# A nanobody on the strand and helix of a Cellvibrio ApeI-like protein

The starting design was a 113-residue nanobody set against an ApeI dehydratase-like domain-containing protein from Cellvibrio. Every structure and binding outcome described here came from computation, with nothing measured at the bench.

Target sequence: MVANTPVEVARRPVLIDVKVAQGHVDAQLLVTPELAGFAGHFPDFPILPGVVQLDWAIHYAQEFLLLDEPVVRVERLKFTCPISPNTQLQLSLIYDAGRASVDFRFYRPIEGLKGEDGARELLFSQGRLIYPTESVRT

Starting nanobody: EVQLVESGGGVVQPGGSLRLSCVASRIIGKLRYMAWYRQTPGNQRDWLATIDSGGIAHYADSVKGRFTVSRDNAKNTVYLQMNSLRPEDTALYYCRDFTRNYWGQGTLVTVSS

This is the structural model for those sequences.
Amino acid sequence: MVANTPVEVARRPVLIDVKVAQGHVDAQLLVTPELAGFAGHFPDFPILPGVVQLDWAIHYAQEFLLLDEPVVRVERLKFTCPISPNTQLQLSLIYDAGRASVDFRFYRPIEGLKGEDGARELLFSQGRLIYPTESVRT
Amino acid sequence: EVQLVESGGGVVQPGGSLRLSCVASRIIGKLRYMAWYRQTPGNQRDWLATIDSGGIAHYADSVKGRFTVSRDNAKNTVYLQMNSLRPEDTALYYCRDFTRNYWGQGTLVTVSS
Repeated sequence: MVANTPVEVARRPVLIDVKVAQGHVDAQLLVTPELAGFAGHFPDFPILPGVVQLDWAIHYAQEFLLLDEPVVRVERLKFTCPISPNTQLQLSLIYDAGRASVDFRFYRPIEGLKGEDGARELLFSQGRLIYPTESVRT
Repeated sequence: EVQLVESGGGVVQPGGSLRLSCVASRIIGKLRYMAWYRQTPGNQRDWLATIDSGGIAHYADSVKGRFTVSRDNAKNTVYLQMNSLRPEDTALYYCRDFTRNYWGQGTLVTVSS
């Protein structure tokens, strides 16, 4: 036994690029085969667990939208297509300050690596992160 | 607004080393994800490495094992240690703040005998 996949090193995908503007984030991620989320899930057919996808969305909302408060709940969570190793994955985060929410979508553009066309996409998963509001806390 | 200033570029022989610095100023909050890119004339900027706020880094295959990214959060500085430099590493090197979508001015590295 010589090579391993340390959980702390292989917990997150490789972040290659990100565009951040006015509460919108679009991140370019590379899903490597060494990710801990693939271990034992499943032999000969690795699939990224849904809870790992949710963890990534929360993490990047913290890092790029500066939402450091804990998520209160998750709404409208759907997993529509499995994420495999070596997927070039896009993450869209859209912040709505009025609702104190972030809509996330994991997807991949179809027929293009240009990104600006976006004519068709393969949706992997989506959901809505709900954050605390100060006006509601009293 | 954030300002990023790269430094440490220069001329070096093949097999040599350089250490680039990227100093951030006018930061509100903390530095989060930071990245290094490079660009040769007539080409788009190539991603080299990304480092998160906790210091965990990932690298492009072309530089893995030769380049190391590190950070000093007390100085708001990110470093790129470049070892075993090759002529194909000749480029303008940029640091980038992913959260604020800001680029530095670039620092030139030339690897030539």

Residues are numbered sequentially along each chain, without an antibody numbering scheme.

The nanobody lay across a target strand, Val14 to Val20, and a neighboring helix, His59 to Phe64. Along the strand, its framework Tyr37 and CDR2 Thr50 hydrogen-bonded to the backbone, Trp47 and His58 rested on the side of the site containing target Val14, and CDR3 Arg96 paired with target Asp17. The binder's Tyr33 and Phe98 each spanned strand and helix, while its Arg32 and Thr99 met the helix end and the loop beyond. This design served as the first lead.

## CDR1 and the end of the helix

The first trial made the replacements Arg32→Gly + Arg96→Tyr, and the mutant was predicted to bind far less avidly than the current lead. The binder's Arg32 had formed salt bridges with target Glu63 and Asp68, hydrogen-bonded to the Gln62 backbone and leaned on Leu66. Its Arg96 had held target Asp17 and the Val18 backbone. With these positive charges gone from an acidic surface, no reliable pose emerged.

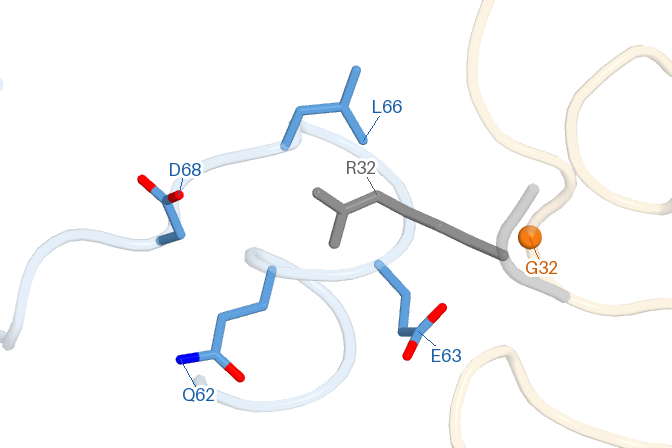
Arg32→Gly near target Gln62, Glu63, Leu66 and Asp68, with the old side chain gray, the new one orange and target residues blue. In every panel, a dashed line is a polar contact in that particular model; a bond that most other predictions lack is treated as absent in the text.

Computed binding by the Arg32→Leu + Tyr33→His variant trailed that of the current lead by a wide margin. In CDR1, Tyr33 had nestled among target Leu15, His59, Tyr60, Glu63 and Phe64, with a hydrogen bond to His59. Histidine is smaller and more polar, and leucine cannot form salt bridges. The variant's placement was uncertain, and either replacement could have been responsible.

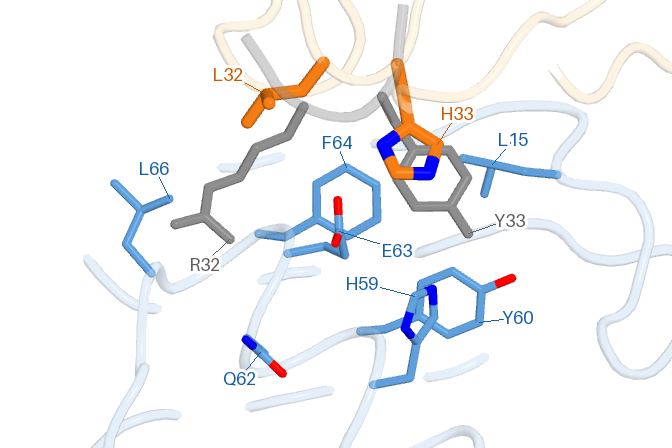
Arg32→Leu + Tyr33→His, with target Leu15, His59, Tyr60, Glu63, Phe64 and Leu66.

Swapped into the current lead, Arg32→Lys impaired predicted binding. Lysine kept the charge but merely lay against target Glu63, without the salt bridges or the backbone hydrogen bond. The binder's Thr99 also lost its hold on target Glu63 and Phe64. Arginine's longer reach and broad, hydrogen-bonding tip seemed to matter beyond charge alone.

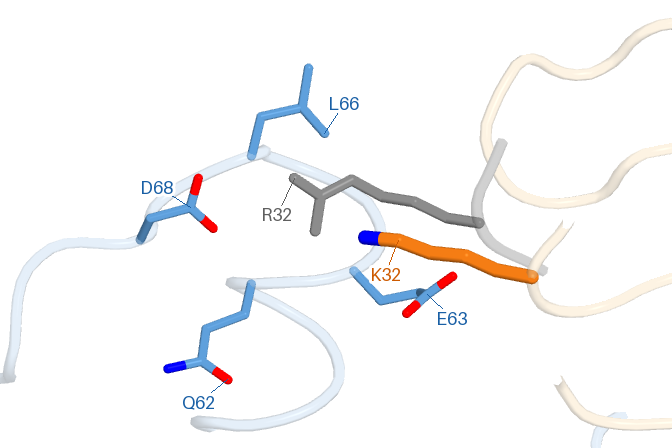
Arg32→Lys beside target Gln62, Glu63, Leu66 and Asp68.

With Arg32→Gly alone, modelled binding worsened. Glycine only grazed target Glu63, and the binder's Thr99 slipped as before, although its Phe98 picked up target Ile16. The decline was milder than in the first trial, suggesting that Arg96→Tyr had done damage of its own there.

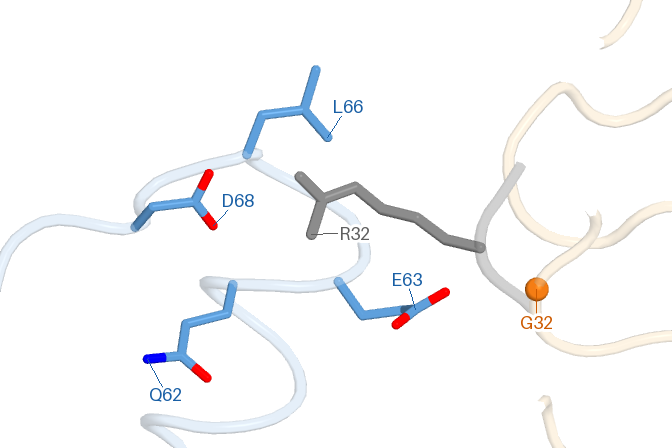
Arg32→Gly with target Gln62, Glu63, Leu66 and Asp68.

## CDR3 between strand and helix

The Phe98→Gly mutant was expected to bind much less avidly than the current lead. This CDR3 ring had covered target Leu15, Asp17, Val18 and Phe64, and without it the nanobody had no dependable placement. Glycine probably left a largely hydrophobic patch unfilled and may also have loosened the loop.

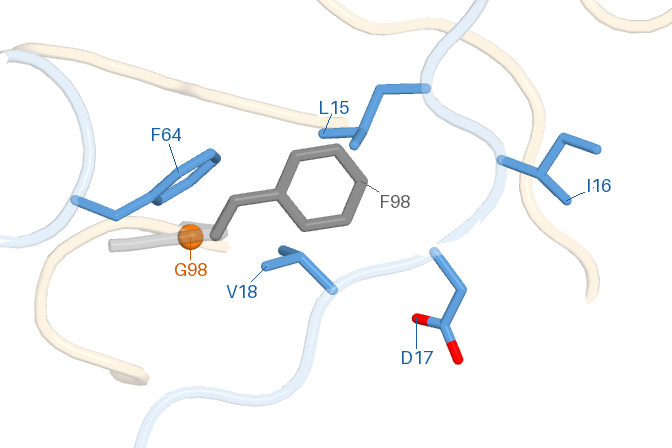
Phe98→Gly among target Leu15, Ile16, Asp17, Val18 and Phe64.

Predicted binding by the Thr99→Arg variant surpassed that of the current lead, and the replacement was carried forward. Arginine still lay against target Phe64 and Leu66 but gave up threonine's hydrogen bond to the Glu63 backbone, while the binder's Arg32 lost its salt bridge to target Asp68. These contacts did not explain the gain, though extra positive charge near an acidic patch may have helped.

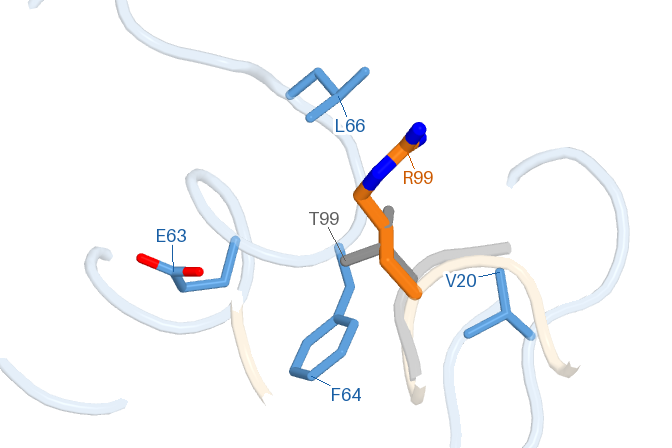
Thr99→Arg near target Val20, Glu63, Phe64 and Leu66.

Introduced together, Ser53→Leu + Phe98→Met boosted computed binding, and the variant became the current lead. In CDR2, Ser53 had only brushed target Glu63, and leucine found no lasting partner. Met98 kept the ring's contacts with target Leu15, Asp17 and Val18, though not Phe64 in this model. A flexible hydrophobic chain apparently suited the patch, but the contacts offered no clear reason for the gain, and neither replacement was tested alone.

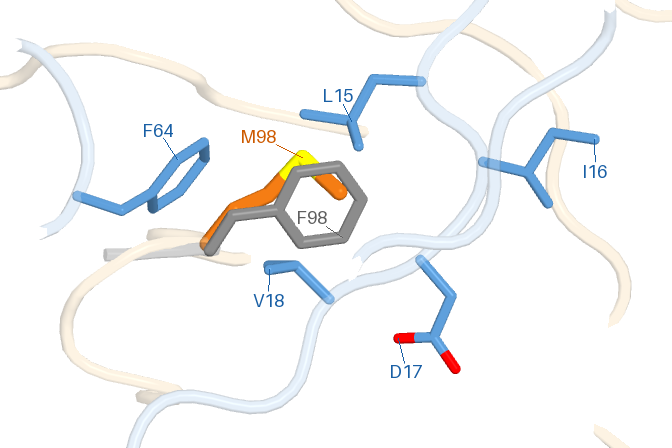
Phe98→Met against target Leu15, Ile16, Asp17, Val18 and Phe64.

## The hydrophobic patch and its acidic borders

With Tyr33→Lys, predicted binding worsened sharply, and no convincing pose was found. A flexible, charged chain now stood where the binder's ring had fitted against target Leu15, Tyr60 and Phe64 and hydrogen-bonded to His59. Even with target Glu63 nearby, this spot appeared to favor tyrosine's shape and hydroxyl over a positive charge.

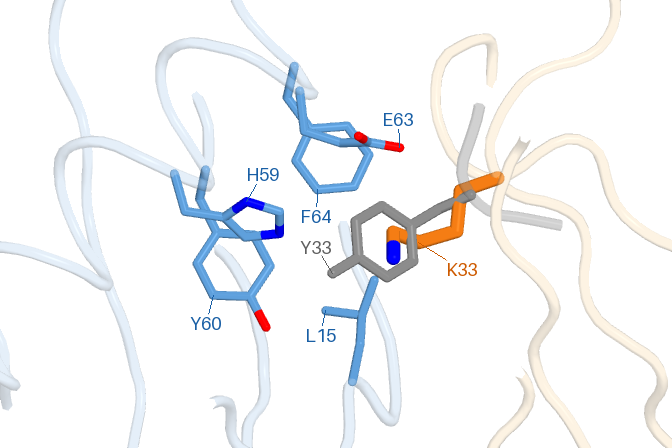
Tyr33→Lys among target Leu15, His59, Tyr60, Glu63 and Phe64.

The Arg96→Ile + Arg99→Asn mutant was predicted to bind far less avidly than the current lead. Isoleucine made no persistent contact, forfeiting the salt bridge to target Asp17 and the hydrogen bond to the Val18 backbone. Asn99 hydrogen-bonded to the side chain and backbone of target Glu63 and kept Phe64, but let go of Leu66. The binder's Tyr33 also parted from target Tyr60. The new hydrogen bonds evidently could not offset the combined losses.

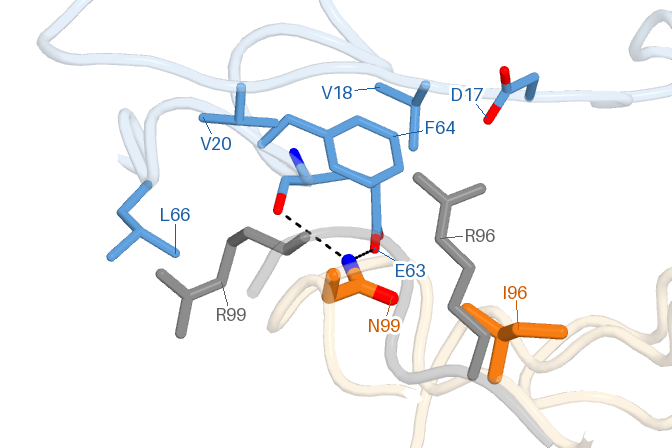
Arg96→Ile + Arg99→Asn, with target Asp17, Val18, Val20, Glu63, Phe64 and Leu66.

Modelled binding by the Arg32→Gln variant fell short of the current lead's. Neutral glutamine touched target Glu63 without a salt bridge and no longer reached Leu66. The binder's Arg99 took up pairing with Glu63, but its Tyr33 lost target Phe64. Like lysine and glycine, glutamine seemed unable to secure the helix end as arginine had.

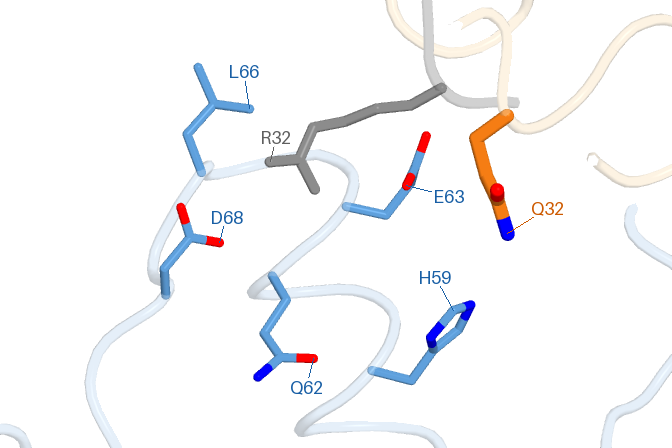
Arg32→Gln near target His59, Gln62, Glu63, Leu66 and Asp68.

Swapped into the current lead, Tyr33→Lys + Arg96→Met severely impaired predicted binding and left the pose unresolved. Methionine has much of arginine's length but no charge to offer target Asp17. Since Tyr33→Lys had caused a large drop by itself, this trial said little about binder position 96.

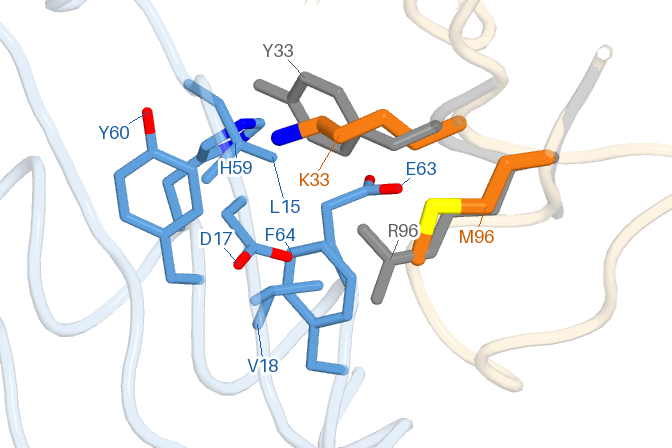
Tyr33→Lys + Arg96→Met laid onto the earlier design's pose, with target Leu15, Asp17, Val18, His59, Tyr60, Glu63 and Phe64.

With Tyr33→Val + Met98→Pro, computed binding deteriorated greatly, again without a trustworthy pose. The binder's Tyr33 and Met98 had both rested on target Leu15, the former also reaching the helix and the latter Val18. Valine and proline are nonpolar but probably too short to fill that space, and proline could also have distorted CDR3.

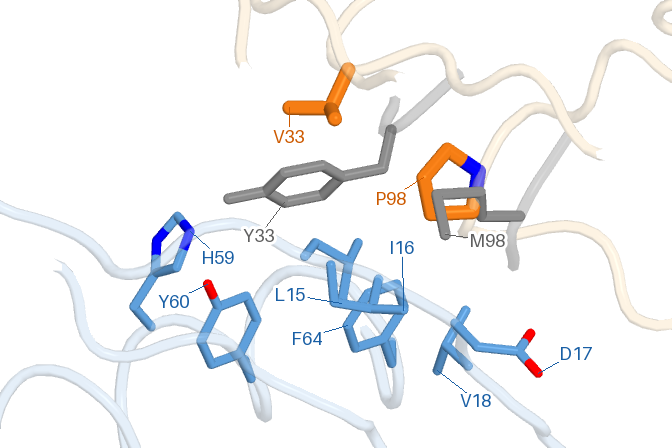
Tyr33→Val + Met98→Pro, with target Leu15, Ile16, Asp17, Val18, His59, Tyr60 and Phe64.

## The ends of the strand and the helix face

The His58→Thr + Arg96→Ala mutant was expected to bind much less avidly than the current lead. In CDR2, His58 had leaned on target Val14, while Arg96 had held target Asp17 and Val18 farther along the strand. Shortening both side chains plausibly loosened that grip, but with no reliable pose their separate effects stayed unknown.

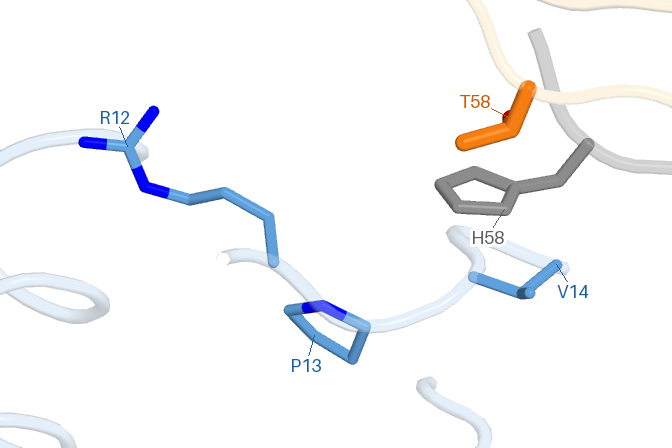
His58→Thr beside target Arg12, Pro13 and Val14.

Predicted binding by the His58→Arg + Asn101→Gln variant exceeded that of the current lead, and both replacements were kept. Arg58 retained target Val14 and reached into the adjoining loops, forming a salt bridge with Glu34 and hydrogen bonds to Thr32 and the Arg12 backbone. In CDR3, Asn101 had had no regular partner, whereas Gln101 hydrogen-bonded to the backbone of target Val18 and lay against Lys19 and Val20. Longer polar side chains thus extended the interface at both ends of the strand, and either or both may have supplied the gain.

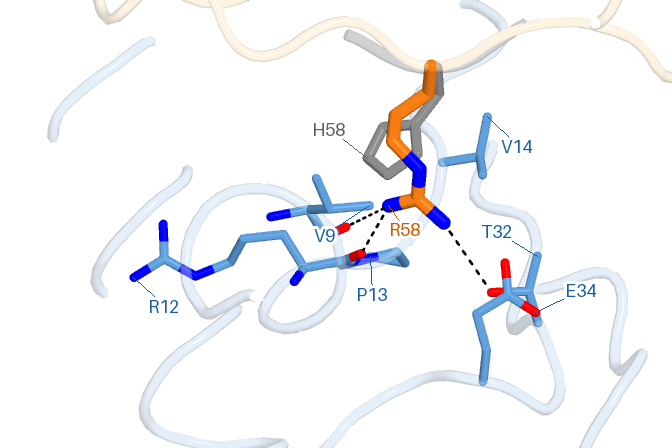
His58→Arg with target Val9, Arg12, Pro13, Val14, Thr32 and Glu34.

Placed in the current lead, Arg32→His + Tyr33→Met greatly weakened modelled binding. His32 still touched target Glu63 and Leu66 but lacked the salt bridge. Met33 covered target Leu15, Tyr60, Glu63 and Phe64, and its backbone hydrogen-bonded to Glu63, yet it lost His59 entirely. Covering much the same surface was apparently insufficient without the original polar interactions.

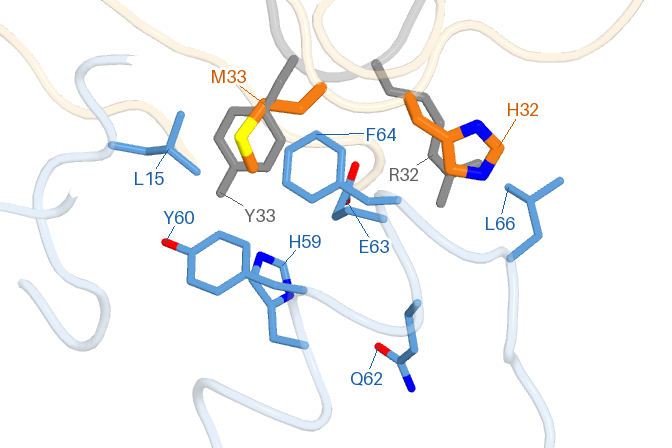
Arg32→His + Tyr33→Met, with target Leu15, His59, Tyr60, Gln62, Glu63, Phe64 and Leu66.

## What this surface favors

The best design overall carried Ser53→Leu + His58→Arg + Phe98→Met + Thr99→Arg + Asn101→Gln. It was predicted to bind far better than the starting nanobody, with a confidently modelled interface in which its Met98 also reached target Phe64.

Final nanobody: EVQLVESGGGVVQPGGSLRLSCVASRIIGKLRYMAWYRQTPGNQRDWLATIDLGGIARYADSVKGRFTVSRDNAKNTVYLQMNSLRPEDTALYYCRDMRRQYWGQGTLVTVSS

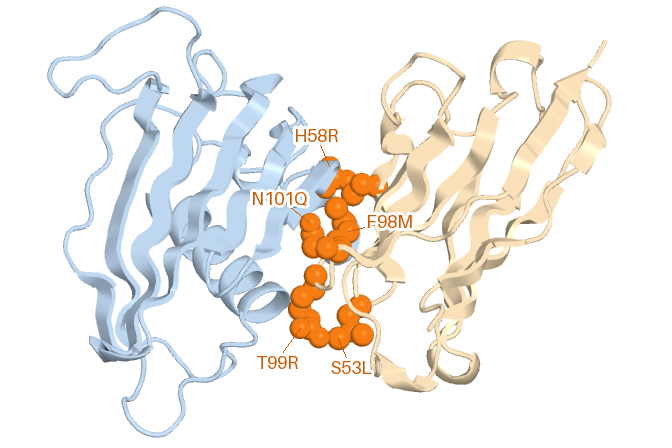
The whole final complex, with the target pale blue, the binder pale orange and the side chains that differ from the start as orange spheres.

The predictions favored a well-filled hydrophobic center around target Leu15, Val18, Tyr60 and Phe64. On the binder, that meant tyrosine at 33, hydrogen-bonded to target His59, and a bulky nonpolar residue such as methionine or phenylalanine at 98. The binder's Tyr37, Trp47 and Thr50 lined the strand in both the starting and final models but were never varied.

Around that center, the models preferred long polar side chains: binder Arg32 for target Glu63, Arg96 for target Asp17, and Arg99 over target Phe64 and Leu66. Binder Arg58, reaching target Glu34, and Gln101, reaching the target Val18 backbone, were favored as a pair.

The predictions argued against lysine at binder position 33, glycine at 98, and any tested substitute for Arg32, even one that kept its charge. Every variant lacking Arg96 also fared far worse, although that position was never changed alone.